The target is the copper chaperone PCu(A)C from Burkholderiales.

Target sequence: MTLSFNRLRPGRFTLGLAGCFLLLPALCWADTAGKVDITNAWLRSPPHGHSTTLGFMTVQADQDMKLIGIRTAQAKSVSMLLMTRNDSVVRMDPVDAVALPAGSPVTFKMGPGSHFMQLKQIGGHLHGGDTVPMIAIVENARTGAKQSVRFTANVVEKQGHHSSTEEHGEH

Starting minibinder sequence: ELRFEDASPEIQRAFLELLEQLEESARRLGFDEDTFFEVAEHFGLARFPDNPEHAAAFEQYAREQYPDFRASQ

Co-folded model of the target and the binder:
Amino acid sequence: MTLSFNRLRPGRFTLGLAGCFLLLPALCWADTAGKVDITNAWLRSPPHGHSTTLGFMTVQADQDMKLIGIRTAQAKSVSMLLMTRNDSVVRMDPVDAVALPAGSPVTFKMGPGSHFMQLKQIGGHLHGGDTVPMIAIVENARTGAKQSVRFTANVVEKQGHHSSTEEHGEH
Amino acid sequence: ELRFEDASPEIQRAFLELLEQLEESARRLGFDEDTFFEVAEHFGLARFPDNPEHAAAFEQYAREQYPDFRASQ
Repeated sequence: MTLSFNRLRPGRFTLGLAGCFLLLPALCWADTAGKVDITNAWLRSPPHGHSTTLGFMTVQADQDMKLIGIRTAQAKSVSMLLMTRNDSVVRMDPVDAVALPAGSPVTFKMGPGSHFMQLKQIGGHLHGGDTVPMIAIVENARTGAKQSVRFTANVVEKQGHHSSTEEHGEH
Repeated sequence: ELRFEDASPEIQRAFLELLEQLEESARRLGFDEDTFFEVAEHFGLARFPDNPEHAAAFEQYAREQYPDFRASQ
């Protein structure tokens, strides 16, 4: 009689299950780290066996982050540069980081106010149509946490987006 | 067509000064000649402006970049 009622204590079992269930939300929260999307990544083929070239891409983060480095097995180093124009100065300078404001794409392209990357001491040959595995190193601007983002750049003979077509060759 | 030889001395000077600054920056970076030319194109310095509208835009740019650049025409 009385022992049958102890089998009808669903609250004890429900309480135990509730305790385990509460731990799951904490694990899901840990999966919300910032995301970085890299698109339209491409490199110019190095001219005539030269060991340097330029690269371009679009980078978008879903949180405020910084691009702090780029690496590839195909080159000894990759630098990020900023093209600057102000009152009486025209210059290009290496930068240690490129800001990635949350939700805003940052496009590497030629022109004042823009960034590009430069590969130095490229190993082997890079021809049009080749692909180059690359790693972007990004840092969360709030937490300082770093992550590596793998991407692939396509090698092309010329910068395909710049406006050097027949428009200014009409002379 | 407007050519470098036909531009005012102030426009010629501004073009050459901006081009020299770009050349110096590119040299510090170890740019090859093709890379320098492409960068110069995006700065509007790969070739001299070849019509009056582009020359006027370049003159305005030069005045902004070189405050002592004033055409004494």

Every structure and every effect on binding described here is computed by a predictive model rather than measured.

What happens when the starting binder takes Q21→L and R28→N in helix 1, with F31→V in the following loop?

Prediction: The variant is disfavored by the calculation and cannot be placed reliably on the target. Originally, Q21 hydrogen-bonds to the backbone of target S88 and V90, while F31 rests against target L54, M92 and F116. Leucine's side chain cannot form hydrogen bonds, and valine covers less surface. These losses may outweigh any relief from removing R28's positive charge near target R91.

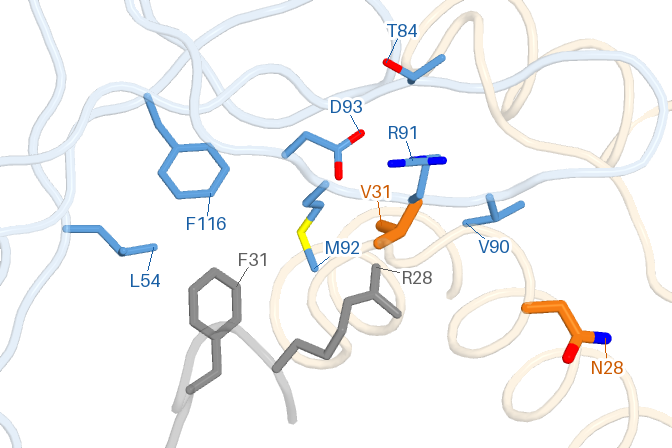
F31→V and R28→N, superimposed on the earlier pose near target L54, R91, M92 and F116, with old side chains gray, new ones orange and target residues blue. The close-ups each come from a single predicted structure, whose polar contacts are dashed; only those that persist from model to model count as bonds in the text.

How does the starting binder respond to F31→Y together with F43→W in helix 2?

Prediction: It comes out behind in the prediction, with its position on the target uncertain. Both phenylalanines meet nonpolar surfaces, F43 lying against target M83, V90 and P112. An added hydroxyl or a larger ring system may fit poorly, though either alone could be responsible.

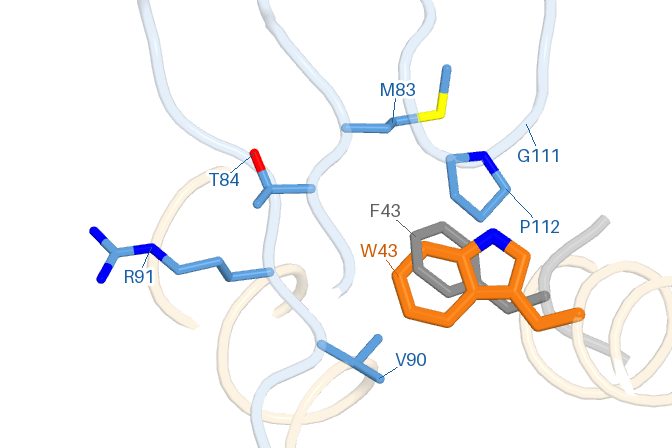
F43→W, superimposed on the earlier pose near target M83, V90 and P112.

What follows from replacing two acids with amides, D32→N in the loop and E38→Q in helix 2?

Prediction: The pair is computed to be unfavorable, and no dependable pose emerges. In the starting binder, D32 touches target P47 and H50, while E38 contacts target M110 and forms a salt bridge with target R44. The amides keep roughly the same shapes, so lost charge is a plausible cause.

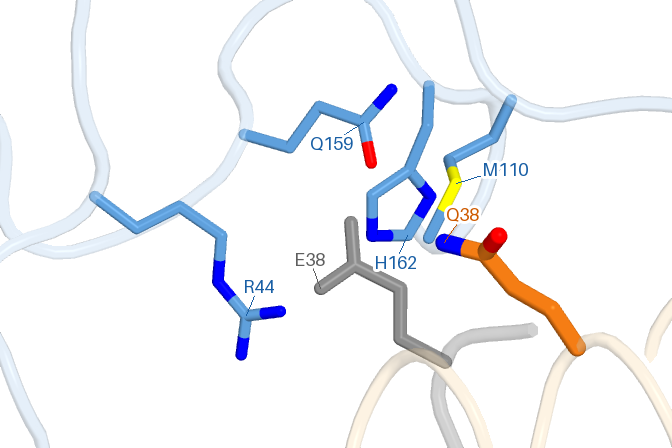
E38→Q, superimposed on the earlier pose near target R44 and M110.

How does L18→Y in helix 1 fare alongside F31→A?

Prediction: This variant is predicted to destabilize the complex, leaving its geometry unresolved. L18 only grazes target V90, and tyrosine may be awkward there. Alanine removes the ring that covers target L54, M92 and F116. All three replacements of F31 accompany setbacks, but none is tested alone.

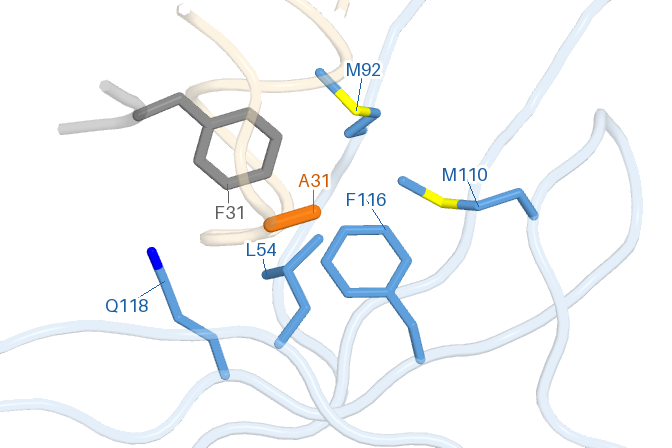
F31→A, superimposed on the earlier pose near target L54, M92 and F116.

What is the effect of E38→K and H42→R in helix 2, plus Q65→M in helix 3?

Prediction: The calculation disfavors the combination and finds no trustworthy placement. Lysine puts a positive charge where E38 pairs with target R44, which probably turns attraction into repulsion. Arginine adds another where H42 leans on target M110. Q65 only brushes target R85, so its replacement may matter less. The starting binder remains the best design so far.

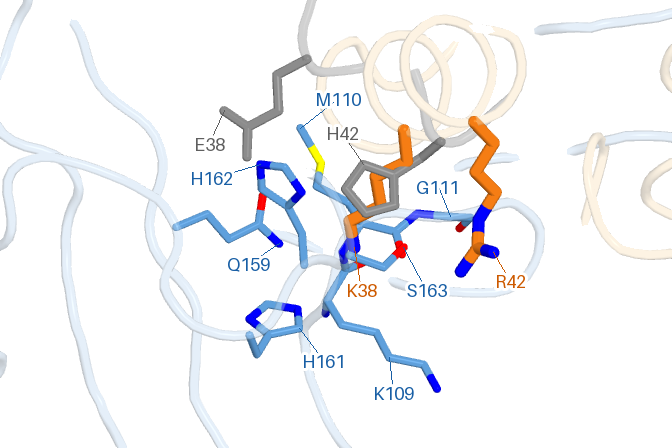
H42→R and E38→K, superimposed on the earlier pose near target K109, M110 and H161.

What do E23→I in helix 1 and P67→E in helix 3 do to the starting binder?

Prediction: They are predicted to stabilize the complex by a large margin, and both are carried forward. Neither position holds a lasting target contact before or after, so direct interactions do not explain the gain. Removing a helical proline might alter the fold.

The pose does shift. The backbone of binder L29 gains a hydrogen bond to target K120, binder D32 gains one to target T52, and binder D34 settles against target P47. Meanwhile, binder L22, F31 and F43 lose touch with target V90, F116 and P112, respectively.

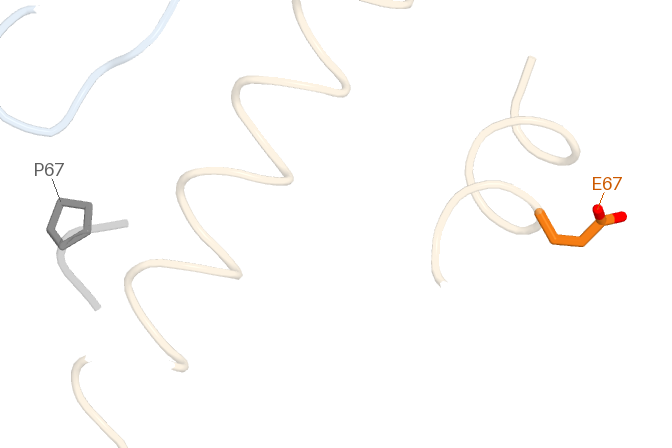
P67→E in the superimposed binders, with no target residue close enough to draw.

How do D32→E and H42→A compare with the best design so far?

Prediction: The variant comes out ahead in the prediction, and both substitutions are kept. D32 already touches target H50 and hydrogen-bonds to target T52. Glutamate, one carbon longer, preserves these interactions and also hydrogen-bonds to the backbone of target S51 and T52. Alanine retains the histidine's contacts with target M83 and M110. The extra reach at 32 is a likely contributor, although it is not isolated.

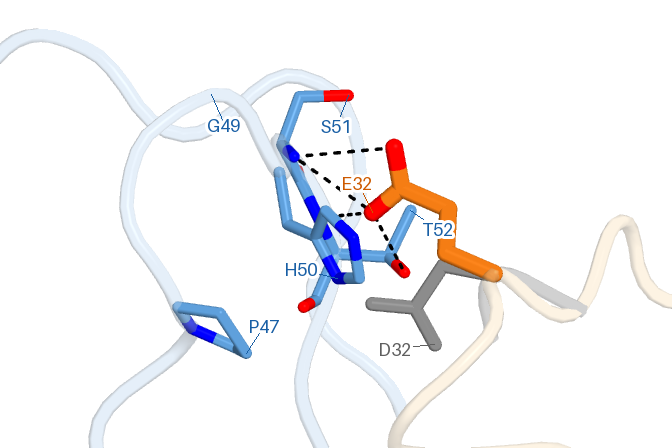
D32→E beside target H50, S51 and T52.

What about L29→V at the end of helix 1, G30→N in the loop and T35→I in helix 2?

Prediction: The set is computed to be strongly unfavorable. L29 nestles against target L81 and M92, and its backbone hydrogen-bonds to target Q118 and K120. Valine keeps only the L81 contact. Position 30 stays marginal, and isoleucine meets target L54 as threonine does. Binder E32 trades its hydrogen bond to the target T52 backbone for one to target H50, and binder A42 leaves target M83. The shorter valine, or the loss of glycine's flexibility, may unsettle this turn.

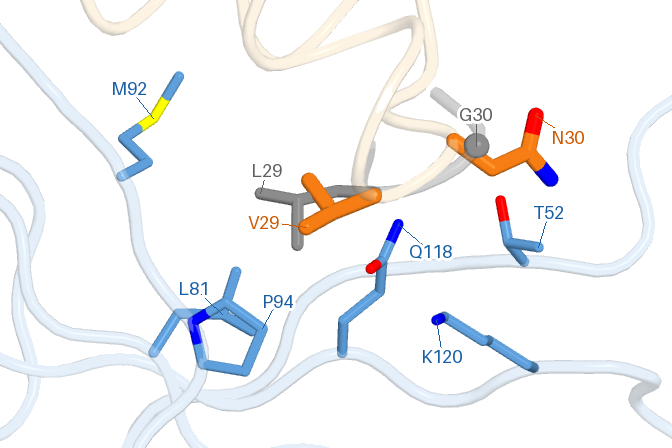
L29→V and G30→N near target L81, M92, Q118 and K120.

What comes of H54→Y and Q60→L, both in the binder's helix 3?

Prediction: The calculation is essentially indifferent, and neither is adopted. Old and new side chains alike lack persistent target contacts, so the added hydrophobic surface probably finds no partner.

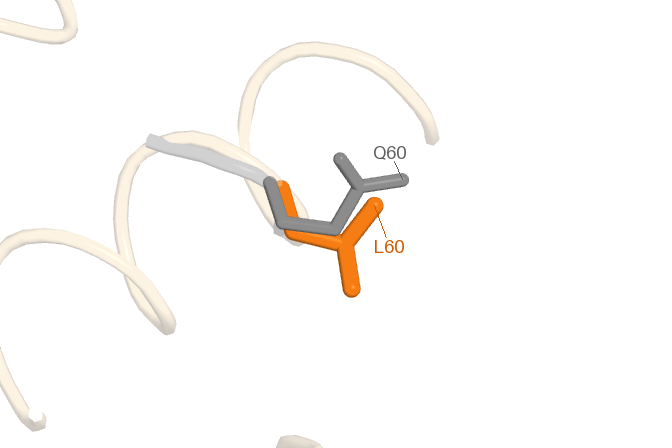
Q60→L, with no target residue close enough to draw.

How does the best design so far respond to L18→I and S25→L in helix 1?

Prediction: It falls far behind in the prediction and no longer has a well-defined pose. L18 now lies against target V90, and isoleucine's branching near the backbone could disturb that fit. S25 just skims target R91 and M92, where leucine may be too bulky.

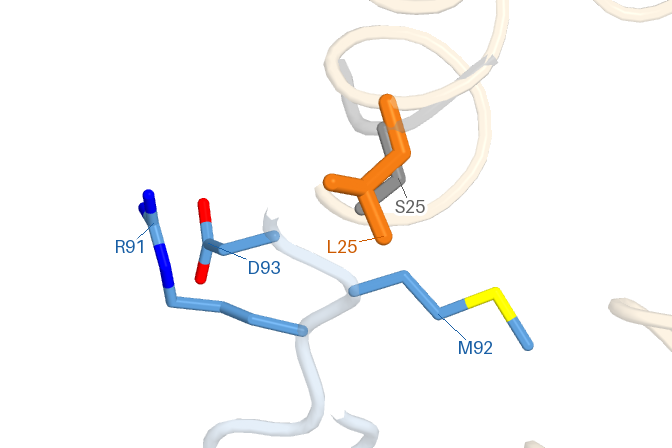
S25→L, superimposed on the earlier pose near target R91, M92 and D93.

What is the outcome of F15→I and S25→T in helix 1, with E59→A in helix 3?

Prediction: The variant is favored by the calculation, and all three substitutions are carried forward. Threonine's extra methyl group may explain how serine's glancing touch becomes a real contact with target M92. Binder E38 also comes to rest on target M110, while binder F31 leaves target M92. Positions 15 and 59 have no consistent target contact either way, but could contribute indirectly.

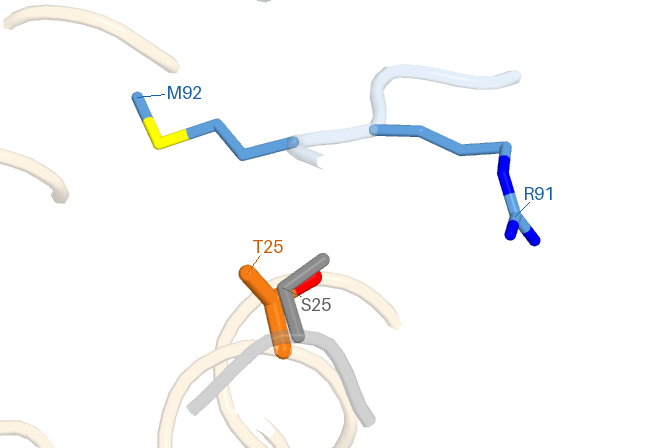
S25→T beside target R91 and M92.

What happens with T25→N and E32→D?

Prediction: Together they are predicted to destabilize the complex greatly. Asparagine exchanges threonine's packing against target M92 for a hydrogen bond to that residue's backbone. Aspartate touches target P47 and H50 and still hydrogen-bonds to target T52, but loses the bonds to the S51 and T52 backbone. Binder F31 regains target M92, while binder A42 loses target M83. The result supports the value of threonine and glutamate without separating their shares.

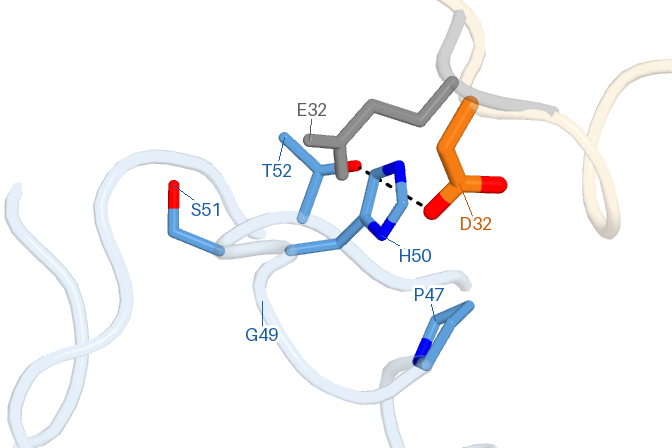
E32→D beside target P47, H50, S51 and T52.

How do L45→Q in helix 2 and F69→W in helix 3 fare?

Prediction: The pair is computed to be about neutral and is not kept. Neither position engages the target consistently, before or after. Binder F31 returns to target M92 without any evident benefit.

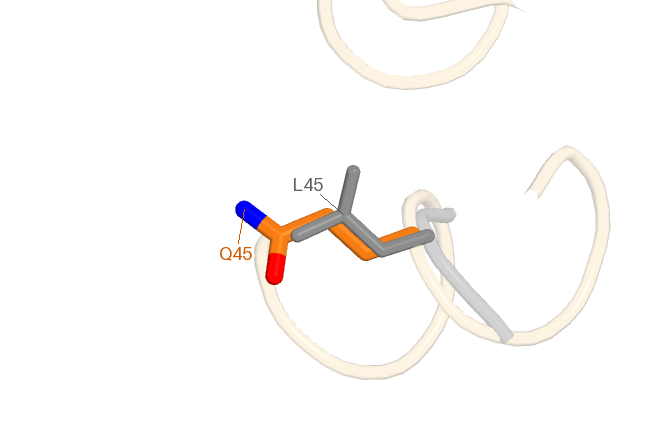
L45→Q, with no target residue close enough to draw.

What does E1→M at the binder's N-terminus do when paired with H54→Y?

Prediction: The variant comes out roughly level, leaving the best design so far unchanged. Neither position forms a stable target contact with either side chain, and tyrosine at 54 again appears tolerated.

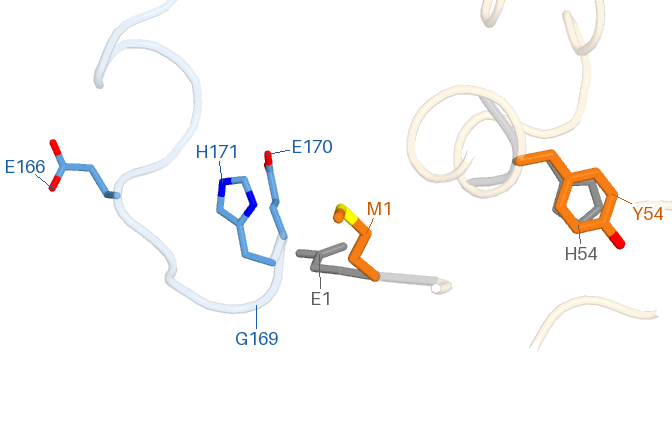
E1→M and H54→Y, with target E166, E170 and H171 nearby.

What results from E1→R together with E33→N and A42→Y in helix 2?

Prediction: The calculation disfavors this variant. Position 1 still has no regular partner. Asparagine turns a faint contact with target H50 into a hydrogen bond, and binder F31 regains target M92. However, tyrosine keeps only target M110 of alanine's partners, losing M83, and binder E32 loses its hydrogen bonds to target S51 and T52. The large ring may displace the helix, or the neighboring asparagine may disturb E32.

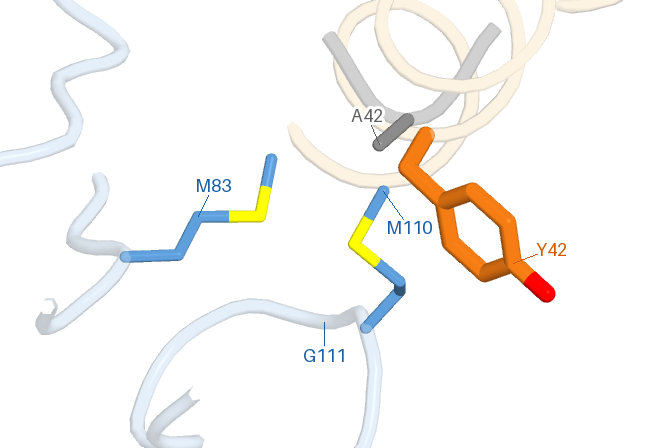
A42→Y near target M83, M110 and G111.

The best design overall carries F15→I, E23→I, S25→T, D32→E, H42→A, E59→A and P67→E. It comes out far ahead of the starting binder in the prediction, with a confidently modelled interface.

Final sequence: ELRFEDASPEIQRAILELLEQLIETARRLGFEEDTFFEVAEAFGLARFPDNPEHAAAFAQYAREQYEDFRASQ

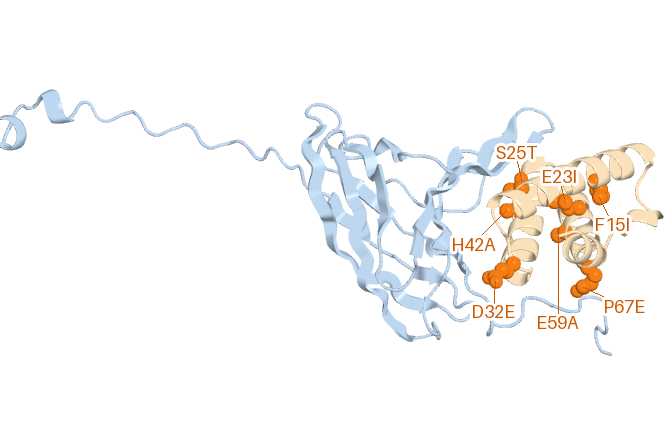
The final complex, with the target pale blue, the binder pale orange and side chains that differ from the start shown as orange spheres.

The predictions favor a binder that covers the target's nonpolar L54, L81, M83, V90, M92 and M110 with closely fitting side chains. On the binder, that means leucines at 18 and 29, small threonines at 25 and 35, valine at 39, alanine at 42 and phenylalanine at 43.

They also favor polar anchors around that surface: glutamine at 21 for the backbone of target S88 and V90, glutamate at 32 for target S51 and T52, and an acid at 38 for target R44. In the final model, binder R28 also pairs with target D93, and the backbone of binder L29 hydrogen-bonds to target Q118 and K120. Binder I23 and E67 are favored as a pair, despite lying outside the interface.

The calculation tends to disfavor shortening binder residues 29 or 32, removing the negative charge at 38, and placing bulky side chains at 25 or 42. Each of these lessons is an inference from substitutions made in combination.